Side-chain replacements in a nanobody directed at a Bacteroides DUF4248 protein

The target was a DUF4248 domain-containing protein from Bacteroides, and the sequence used may represent one domain of it. The site lay across helices and adjoining loops, where aromatic and aliphatic side chains sat beside acidic ones. All structures and changes in binding were computed, not measured.

Target sequence: MTSDVFRTSLRNIDTCRPASGIARHPAARQLENRSYGFKELAVLYFPNIAPASASIRLKAWIKDSPELLQALDETHYHLTARVLTPRQKDLIAVAFGSPF

Starting nanobody (VHH) sequence: QVQLVESGGGLVQAGGSLRLSCAASGRTSSINTVGWYRQAPGKQRELVAAIGQLGRTNYGDFVKGRFTISRGNAKNTVYLQMNSLSVEDTAVYYCAASTGPVPPYDWPGADAYDYWGQGTQVTVSS

In silico complex, binder last:
Amino acid sequence: MTSDVFRTSLRNIDTCRPASGIARHPAARQLENRSYGFKELAVLYFPNIAPASASIRLKAWIKDSPELLQALDETHYHLTARVLTPRQKDLIAVAFGSPF
Amino acid sequence: QVQLVESGGGLVQAGGSLRLSCAASGRTSSINTVGWYRQAPGKQRELVAAIGQLGRTNYGDFVKGRFTISRGNAKNTVYLQMNSLSVEDTAVYYCAASTGPVPPYDWPGADAYDYWGQGTQVTVSS
């Protein structure tokens, strides 16, 4: 079992990858330093399911991550938040790795 | 690129302690998990400990509370404190880093670590 297989399965398990969002070779894709919609970020992690389902799944990951919840609590994070500050988005990516 | 350099290995008597360090450099902002692996002669590489960027930890079953993985203040250094060492702990210890996404209920398998150090020898004498 490899991280490449797991990583590919997690991001590419679905058949509908965004054509413009896929990093290829020279420059790995990165999250931008800005606010993200919660659903916008969730779709990056789970690109091949409905956006509402992606949001539910990302919320479940967050709820199952005590260290992330503690770090997010310090930013006044709300589980119902529709918009993530750049710091909140960074904390999520630090906890779960880049979606790309 | 990420480069990993281990230090702190050496010869120690059984019952003793060592602290290993792993210094990461390069594009370290993408690392989500750092792990320590070990390989004794004639044996397969095995997980010793892993730590996430926000502090969650995982240990191999053989550790049995003797080892502790931690991060330094600068976040680019990871330590493995090894106590109550025995001859069976003799091995080359490797630091490894993973950058891919990982669910909170899982950890990267050995094949999922993208970057590896050159290793540091730990030898425990009786």
């Amino acid at each position: 079992m490899t991280s490449d297989v797991f990583r590919t399965s997690l991001r590419n398990i679905d058949t509908c990858r965004p054509a413009s969002g896929i990093a290829r070779h020279p420059a790995a894709r990165q999250l931008e330093n800005r606010s993200y919609g919660f659903k916008e970020l969730a779709v990056l992690y789970f690109p091949n399911i409905a956006p509402a389902s992606a949001s539910i799944r990302l919320k479940a990951w967050i709820k199952d991550s005590p260290e992330l919840l503690q770090a997010l609590d310090e930013t006044h994070y709300h589980l119902t938040a529709r918009v993530l500050t750049p710091r909140q988005k960074d904390l999520i990516a630090v906890a779960f790795g880049s979606p790309f | 690129q990420v480069q990993l350099v281990e230090s702190g290995g050496g010869l120690v008597q059984a019952g003793g302690s060592l602290r290993l360090s792993c210094a990461a450099s390069g594009r370290t902002s993408s690392i989500n998990t750092v792990g320590w692996y070990r390989q004794a002669p004639g044996k397969q590489r095995e997980l010793v400990a892993a730590i996430g960027q926000l502090g969650r930890t995982n240990y191999g079953d053989f550790v049995k509370g003797r080892f502790t993985i931690s991060r330094g203040n600068a976040k680019n250094t990871v330590y493995l404190q090894m106590n109550s060492l025995s001859v069976e702990d003799t091995a080359v210890y490797y630091c490894a880093a993973s950058t891919g996404p990982v669910p909170p209920y899982d950890w990267p398998g050995a094949d999922a670590y993208d970057y590896w150090g050159q290793g540091t020898q730990v030898t425990v004498s009786s």

In the starting model, the binder's N32, in CDR1, rested on target G97. In CDR2, Q53 lay against target V94, and L54 against target E67, L68, V94 and A95. In CDR3, P101 met target L10, and V102 formed a backbone-to-backbone hydrogen bond with target F96. The binder's P103 contacted target F6 and W61, while its P104 sat on target W61, D64 and F96. Each candidate was made from and compared with the template, meaning the best design so far, which was initially the starting nanobody.

The replacement Y105V, in CDR3, was predicted to be damaging. The tyrosine had only grazed target W61 and D64, yet with the smaller, branched valine the nanobody could not be placed reliably. Such light contacts did not explain the result, and the template was unchanged.

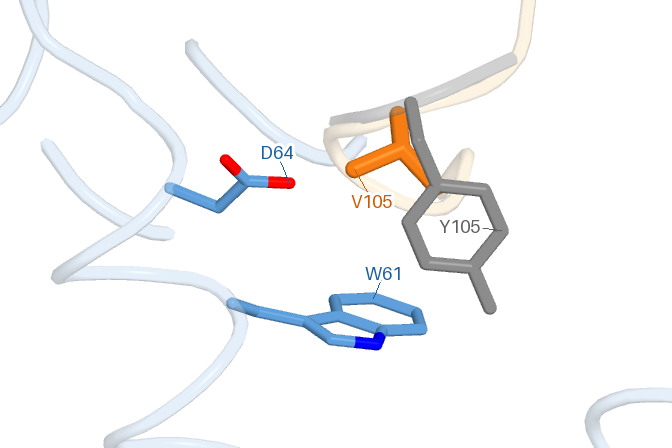
Y105V laid onto the template's pose, with the old side chain in gray, the new one in orange, and target W61 and D64 in blue. The close-ups each come from a single predicted structure, whose polar contacts are dashed; the discussion ignores those that don't recur across predictions.

A candidate combining P104G and Y105N ranked worse and was set aside. It gave up the proline ring that lay on target W61, D64 and F96, along with the neighbouring tyrosine, and yielded no dependable model of the complex. Glycine may have cost both nonpolar contact and loop stiffness, although the effects of the two replacements could not be separated.

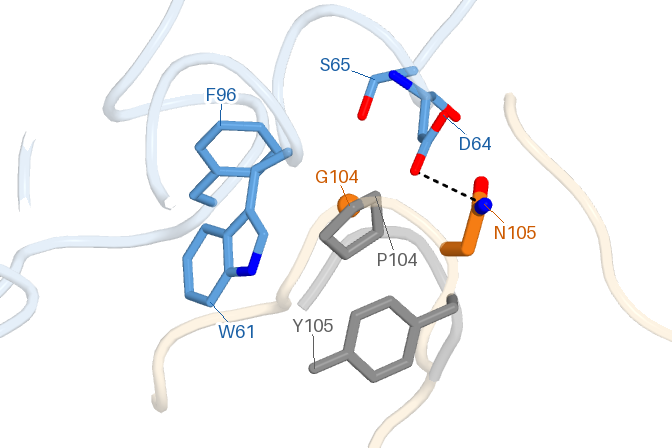
P104G and Y105N, with target W61, D64, S65 and F96.

A112L, further along CDR3, was expected to hurt and was not kept. The alanine had no consistent contact with the target, and the leucine candidate had no well-defined binding pose. Added hydrophobic bulk appeared unhelpful here, but no lost contact accounted for the decline.

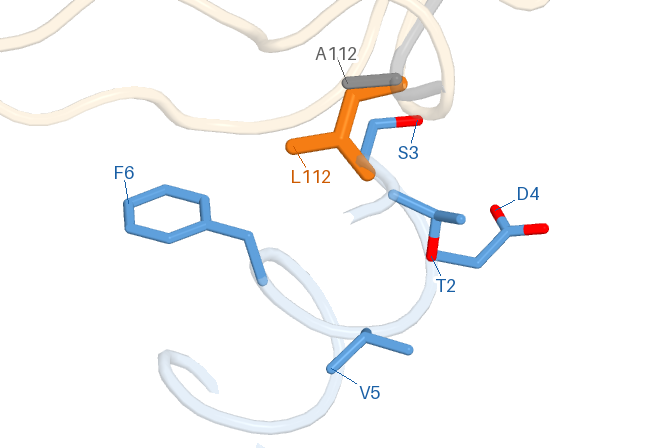
A112L superimposed on the template's pose, near target residues T2 to F6.

With G55R in CDR2 and P101V in CDR3, the nanobody was predicted to bind worse. The glycine had brushed target E67 and the proline had rested on target L10. An arginine might in principle pair with that glutamate, but the candidate's placement was too uncertain to show this. Neither replacement could be blamed alone, and both were dropped.

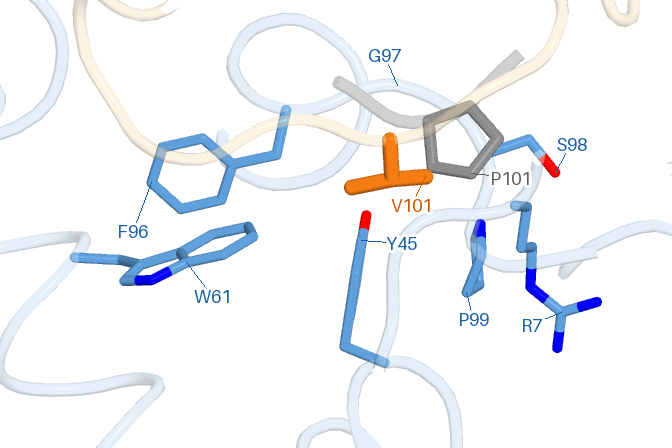
P101V, with target residues including Y45, W61, F96 and P99.

L54V was predicted to destabilize the complex. This CDR2 leucine had fitted against target E67, L68, V94 and A95, a largely nonpolar helical surface, whereas valine gave no trustworthy pose. Valine is also hydrophobic, but it is shorter and branches nearer the backbone, so it may have fitted the patch poorly. The leucine stayed.

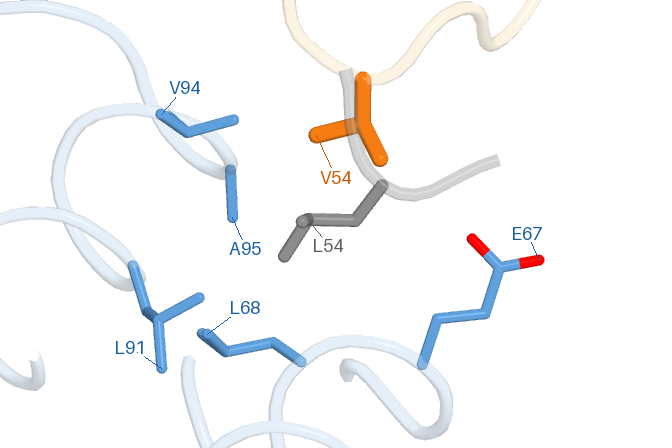
L54V, with target E67, L68, L91, V94 and A95.

The CDR3 candidate Y105G ranked worse than the template and was not adopted. Removing the side chain that skimmed target W61 and D64 left the binding geometry unresolved. As with valine at this position, the contacts offered little explanation.

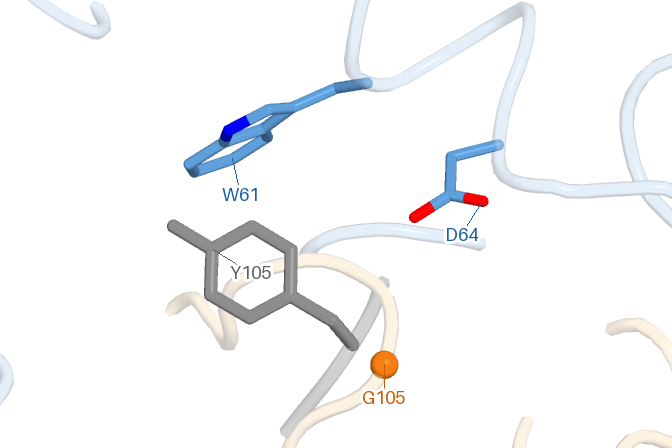
Y105G overlaid on the template's pose, beside target W61 and D64.

On its own, P101L was predicted to be damaging, so the template kept its proline. That CDR3 residue had contacted target L10, and no reliable contacts could be assigned to the leucine. Since leucine is also nonpolar, hydrophobicity alone seemed insufficient here, and side-chain shape or the surrounding sequence may have mattered.

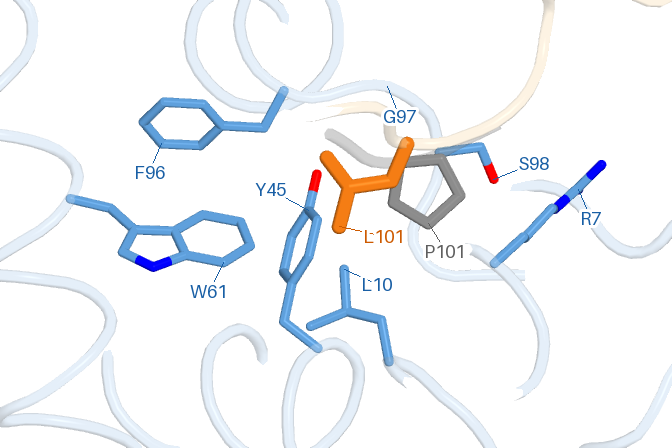
P101L laid onto the template's pose, among target residues including L10, Y45, W61 and F96.

Q53W, in CDR2, was expected to hurt binding. The glutamine had lain against target V94, but with tryptophan no convincing arrangement of the two proteins emerged. The large, rigid indole may have been hard to accommodate against the target helix, and the glutamine was retained.

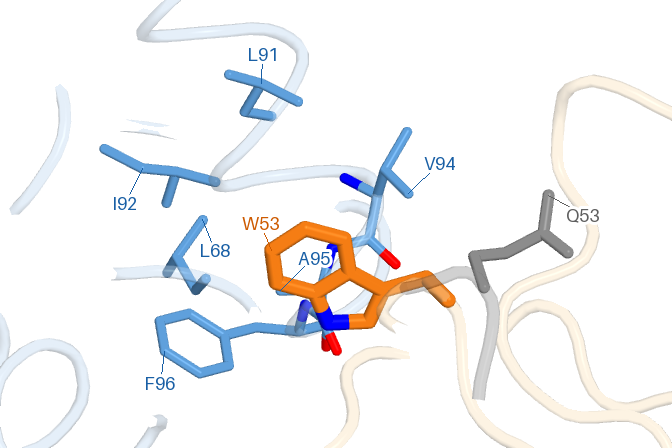
Q53W superimposed on the template's pose, with target residues including L91, V94 and A95.

The L54R candidate was predicted to bind worse and was discarded. It put a long, charged side chain where the CDR2 leucine had met target E67, L68, V94 and A95, and its pose was uncertain. Despite the nearby glutamate, the patch was mostly nonpolar. Together with the valine result, this suggested a preference for both the reach and the hydrophobicity of leucine.

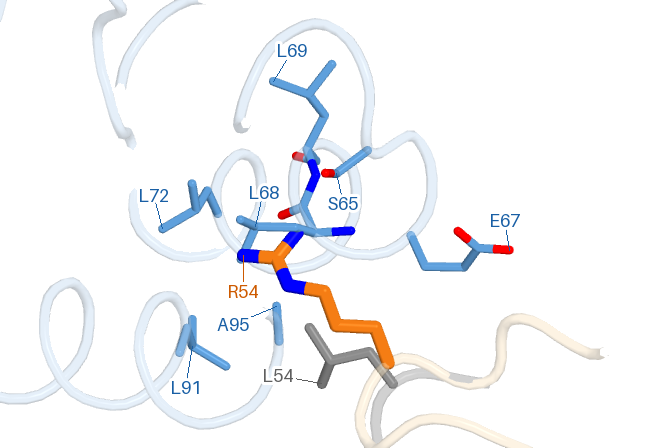
L54R overlaid on the template's pose, with target residues including E67, L68, L91 and A95.

A112E was predicted to be advantageous. Where the CDR3 alanine had lacked a regular partner, the glutamate formed a salt bridge with target R11, and the nanobody shifted on the target. Charge pairing plausibly explained why glutamate ranked better here when leucine, of broadly similar size, had not. This candidate became the template.

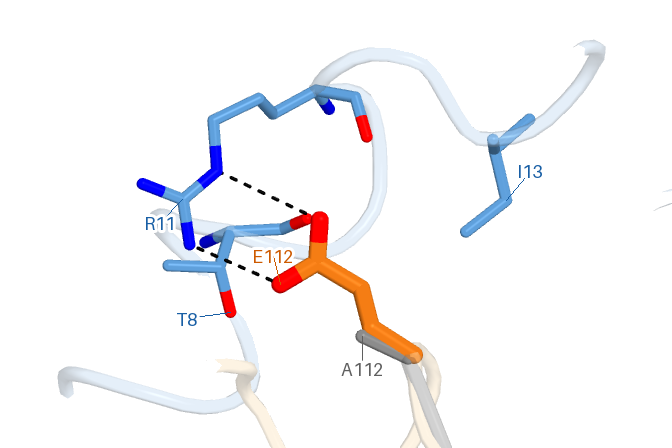
A112E, with the previous binder laid onto the new pose and target T8, R11 and I13 drawn.

Together, the CDR3 replacements P101I and D106E were predicted to stabilize the complex greatly. In the template, the proline had only skirted target F96, G97 and S98, whereas the isoleucine nestled against target L10, Y45, W61 and P99, a cluster suited to a branched hydrocarbon. The aspartate had made no persistent contact, but the longer glutamate formed a salt bridge with target R7. The pose also moved, and the binder's R56, in CDR2, came to rest on target E67. The gain could not be assigned to either replacement alone, and both were carried forward with A112E.

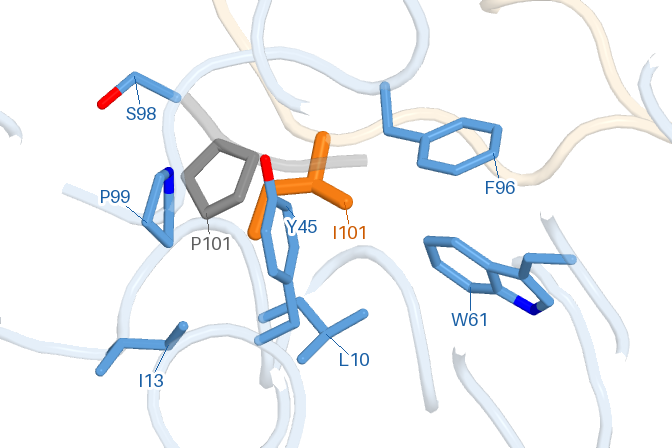
P101I, with target residues including L10, Y45, W61 and P99.

I101V was predicted to be tolerated, ranking about level with the template. In a shifted pose, the valine still lay on target Y45 and W61 but lacked the isoleucine's contacts with target L10 and P99. This suggested that the aromatic pair was the more important part of the cluster and that either beta-branched residue could cover it. The template kept isoleucine.

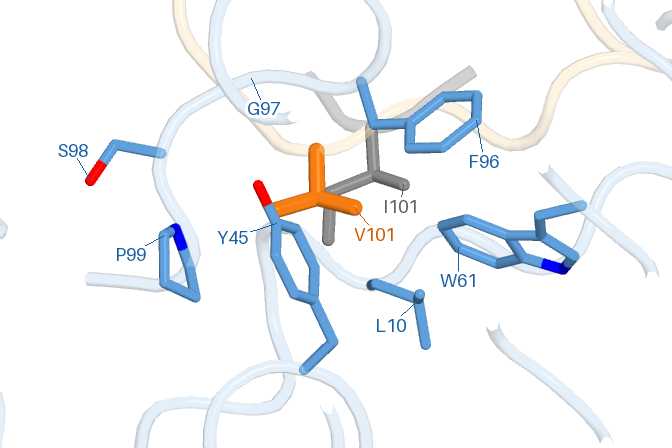
I101V, with target L10, Y45, W61 and the stretch from F96 to P99.

P104Q ranked far worse and was rejected. The CDR3 proline had sat against target W61, D64 and F96, and the glutamine candidate could not be positioned with any certainty. Proline rings fit well against aromatic faces and also restrict the backbone, so a flexible polar residue probably sacrificed both properties. The earlier candidate containing P104G was consistent with this reading.

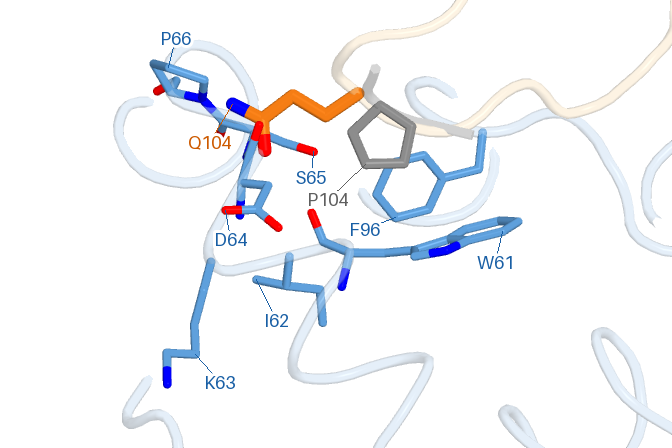
P104Q laid onto the template's pose, with target residues including W61, D64, S65 and F96.

At the adjacent position, P103Y was predicted to be severely damaging. The proline had contacted target F6 and W61, while tyrosine left the complex without a credible pose. Aromatic neighbours did not make an aromatic replacement suitable, perhaps because tyrosine was too large or because the loop relied on proline for its shape. The template was unchanged.

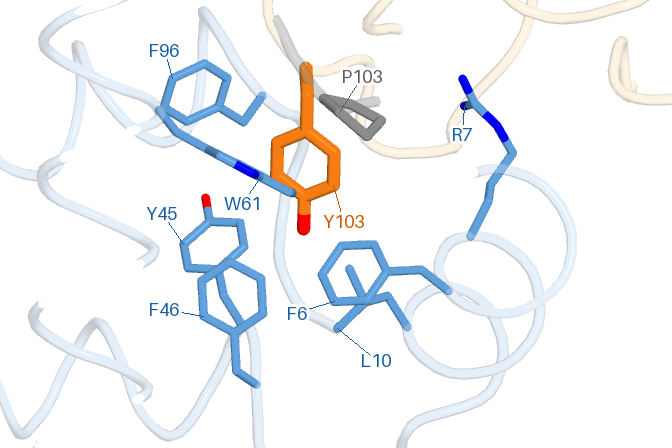
P103Y superimposed on the template's pose, with target residues including F6, Y45, W61 and F96.

E106Q was expected to be roughly neutral. The amide kept the length of the CDR3 glutamate without its charge, so the salt bridge to target R7 disappeared. The pose shifted, and the glutamine found no lasting partner. The bridge therefore seemed dispensable, which hinted, without proving it, that P101I had mattered more in the earlier pair. Glutamate remained in the template.

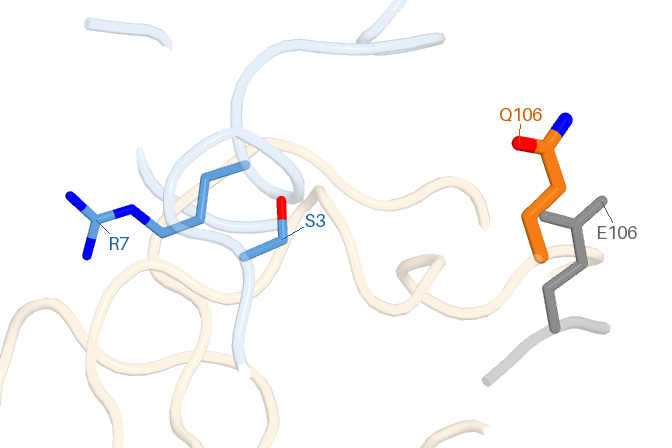
E106Q, with target S3 and R7.

A candidate carrying Q53T in CDR2 and Y105F in CDR3 was predicted to bind worse. The threonine preserved the contact with target V94 and added a hydrogen bond to its backbone, and the phenylalanine lay on target D64 as the tyrosine did in this template. However, the nanobody moved, and its R56 lost contact with target E67. That rearrangement may have outweighed the new hydrogen bond, though it could not be traced to one replacement. Neither was kept.

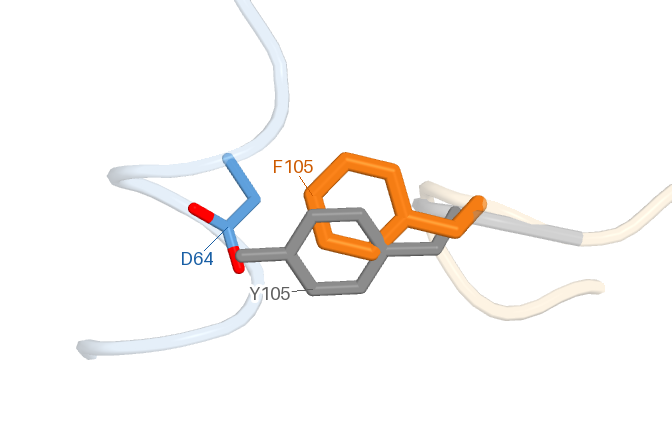
Y105F beside target D64.

The reversion E112A ranked worse. By this stage the CDR3 glutamate made only glancing contact with target R11, and the alanine made similarly faint contact with target R7. These contacts did not readily explain the difference, but longer-range attraction to the arginine-bearing stretch of the target could have favored the acid, which was retained.

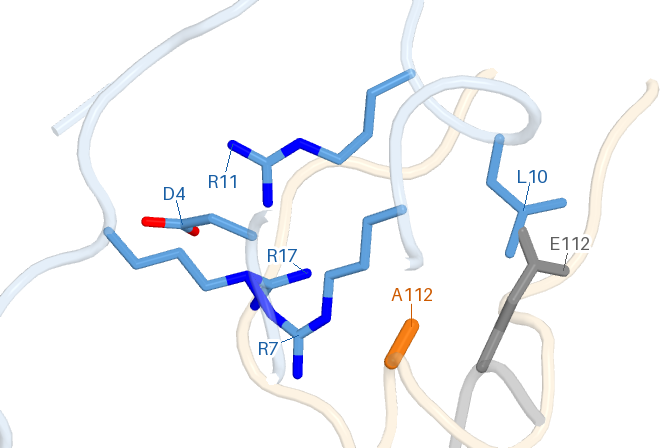
E112A, with target D4, R7, L10, R11 and R17.

A110E left predicted binding essentially unchanged and was not taken forward. Neither alanine nor glutamate engaged the target consistently from this CDR3 position. The value of a negative charge thus appeared to depend on where in the loop it was placed.

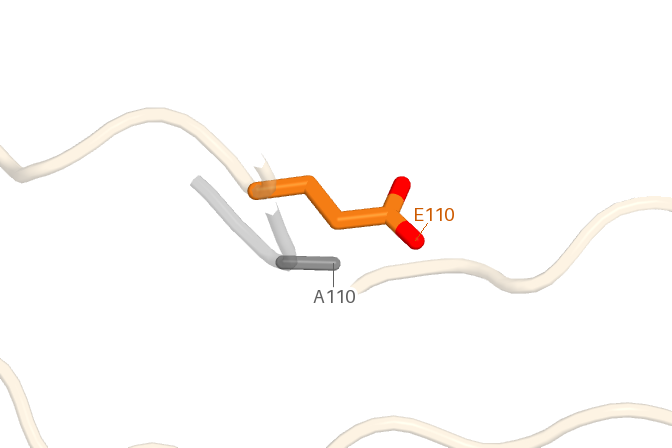
A110E, with no target residue near enough to be drawn.

Y105G, made on the template containing I101, E106 and E112, was predicted to be advantageous and was adopted. The tyrosine had leaned on target D64, whereas the glycine had no sustained contact, and the pose shifted. Losing a contact did not itself explain the gain, but glycine may have let the remodelled CDR3 settle more comfortably. The same replacement had ranked worse in the starting nanobody, so its predicted effect depended on the rest of the loop.

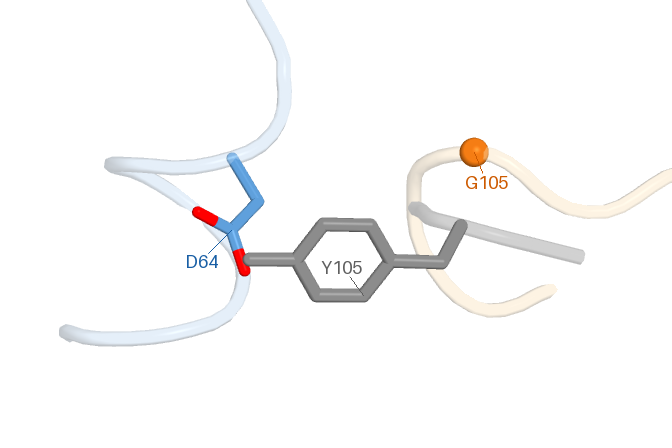
Y105G beside target D64.

The best design overall carried P101I, Y105G, D106E and A112E, all in CDR3. It ranked far better than the starting nanobody, and its interface was predicted with confidence.

Final nanobody sequence: QVQLVESGGGLVQAGGSLRLSCAASGRTSSINTVGWYRQAPGKQRELVAAIGQLGRTNYGDFVKGRFTISRGNAKNTVYLQMNSLSVEDTAVYYCAASTGIVPPGEWPGADEYDYWGQGTQVTVSS

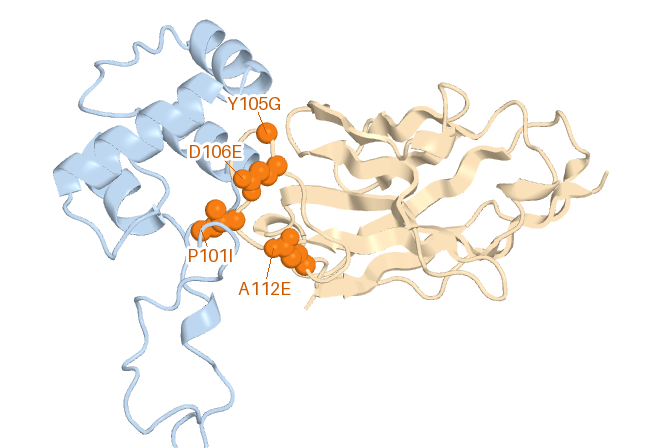
The whole final complex, with the target in pale blue, the binder in pale orange and the side chains that differ from the start as orange spheres.

Against this target, the predictions favored a CDR3 that presented compact nonpolar residues around target W61. Binder position 101 was best served by isoleucine, which lay on target Y45, W61 and P99 in the final model, with valine about equal when exchanged for it directly. The binder's V102 supplied the backbone hydrogen bond to target F96. Prolines were strongly preferred at binder positions 103 and 104, the former resting on target W61 and the latter on target W61, D64, S65 and F96. In CDR2, leucine was favored at position 54, against target E67, L68, V94 and A95. The binder's Q53, R56 and N32 completed the interface on target V94, E67 and G97, respectively.

At the periphery, the predictions preferred glutamate to alanine or leucine at binder position 112 and were largely indifferent to negative charge at 106 and 110, and no salt bridge featured among the final contacts. Glycine at binder position 105 was favored only with the other CDR3 replacements in place. The changes they argued against were replacing either proline at 103 or 104, putting a shorter or positively charged residue at 54, tryptophan at 53 and, at least in the starting loop, leucine at 101.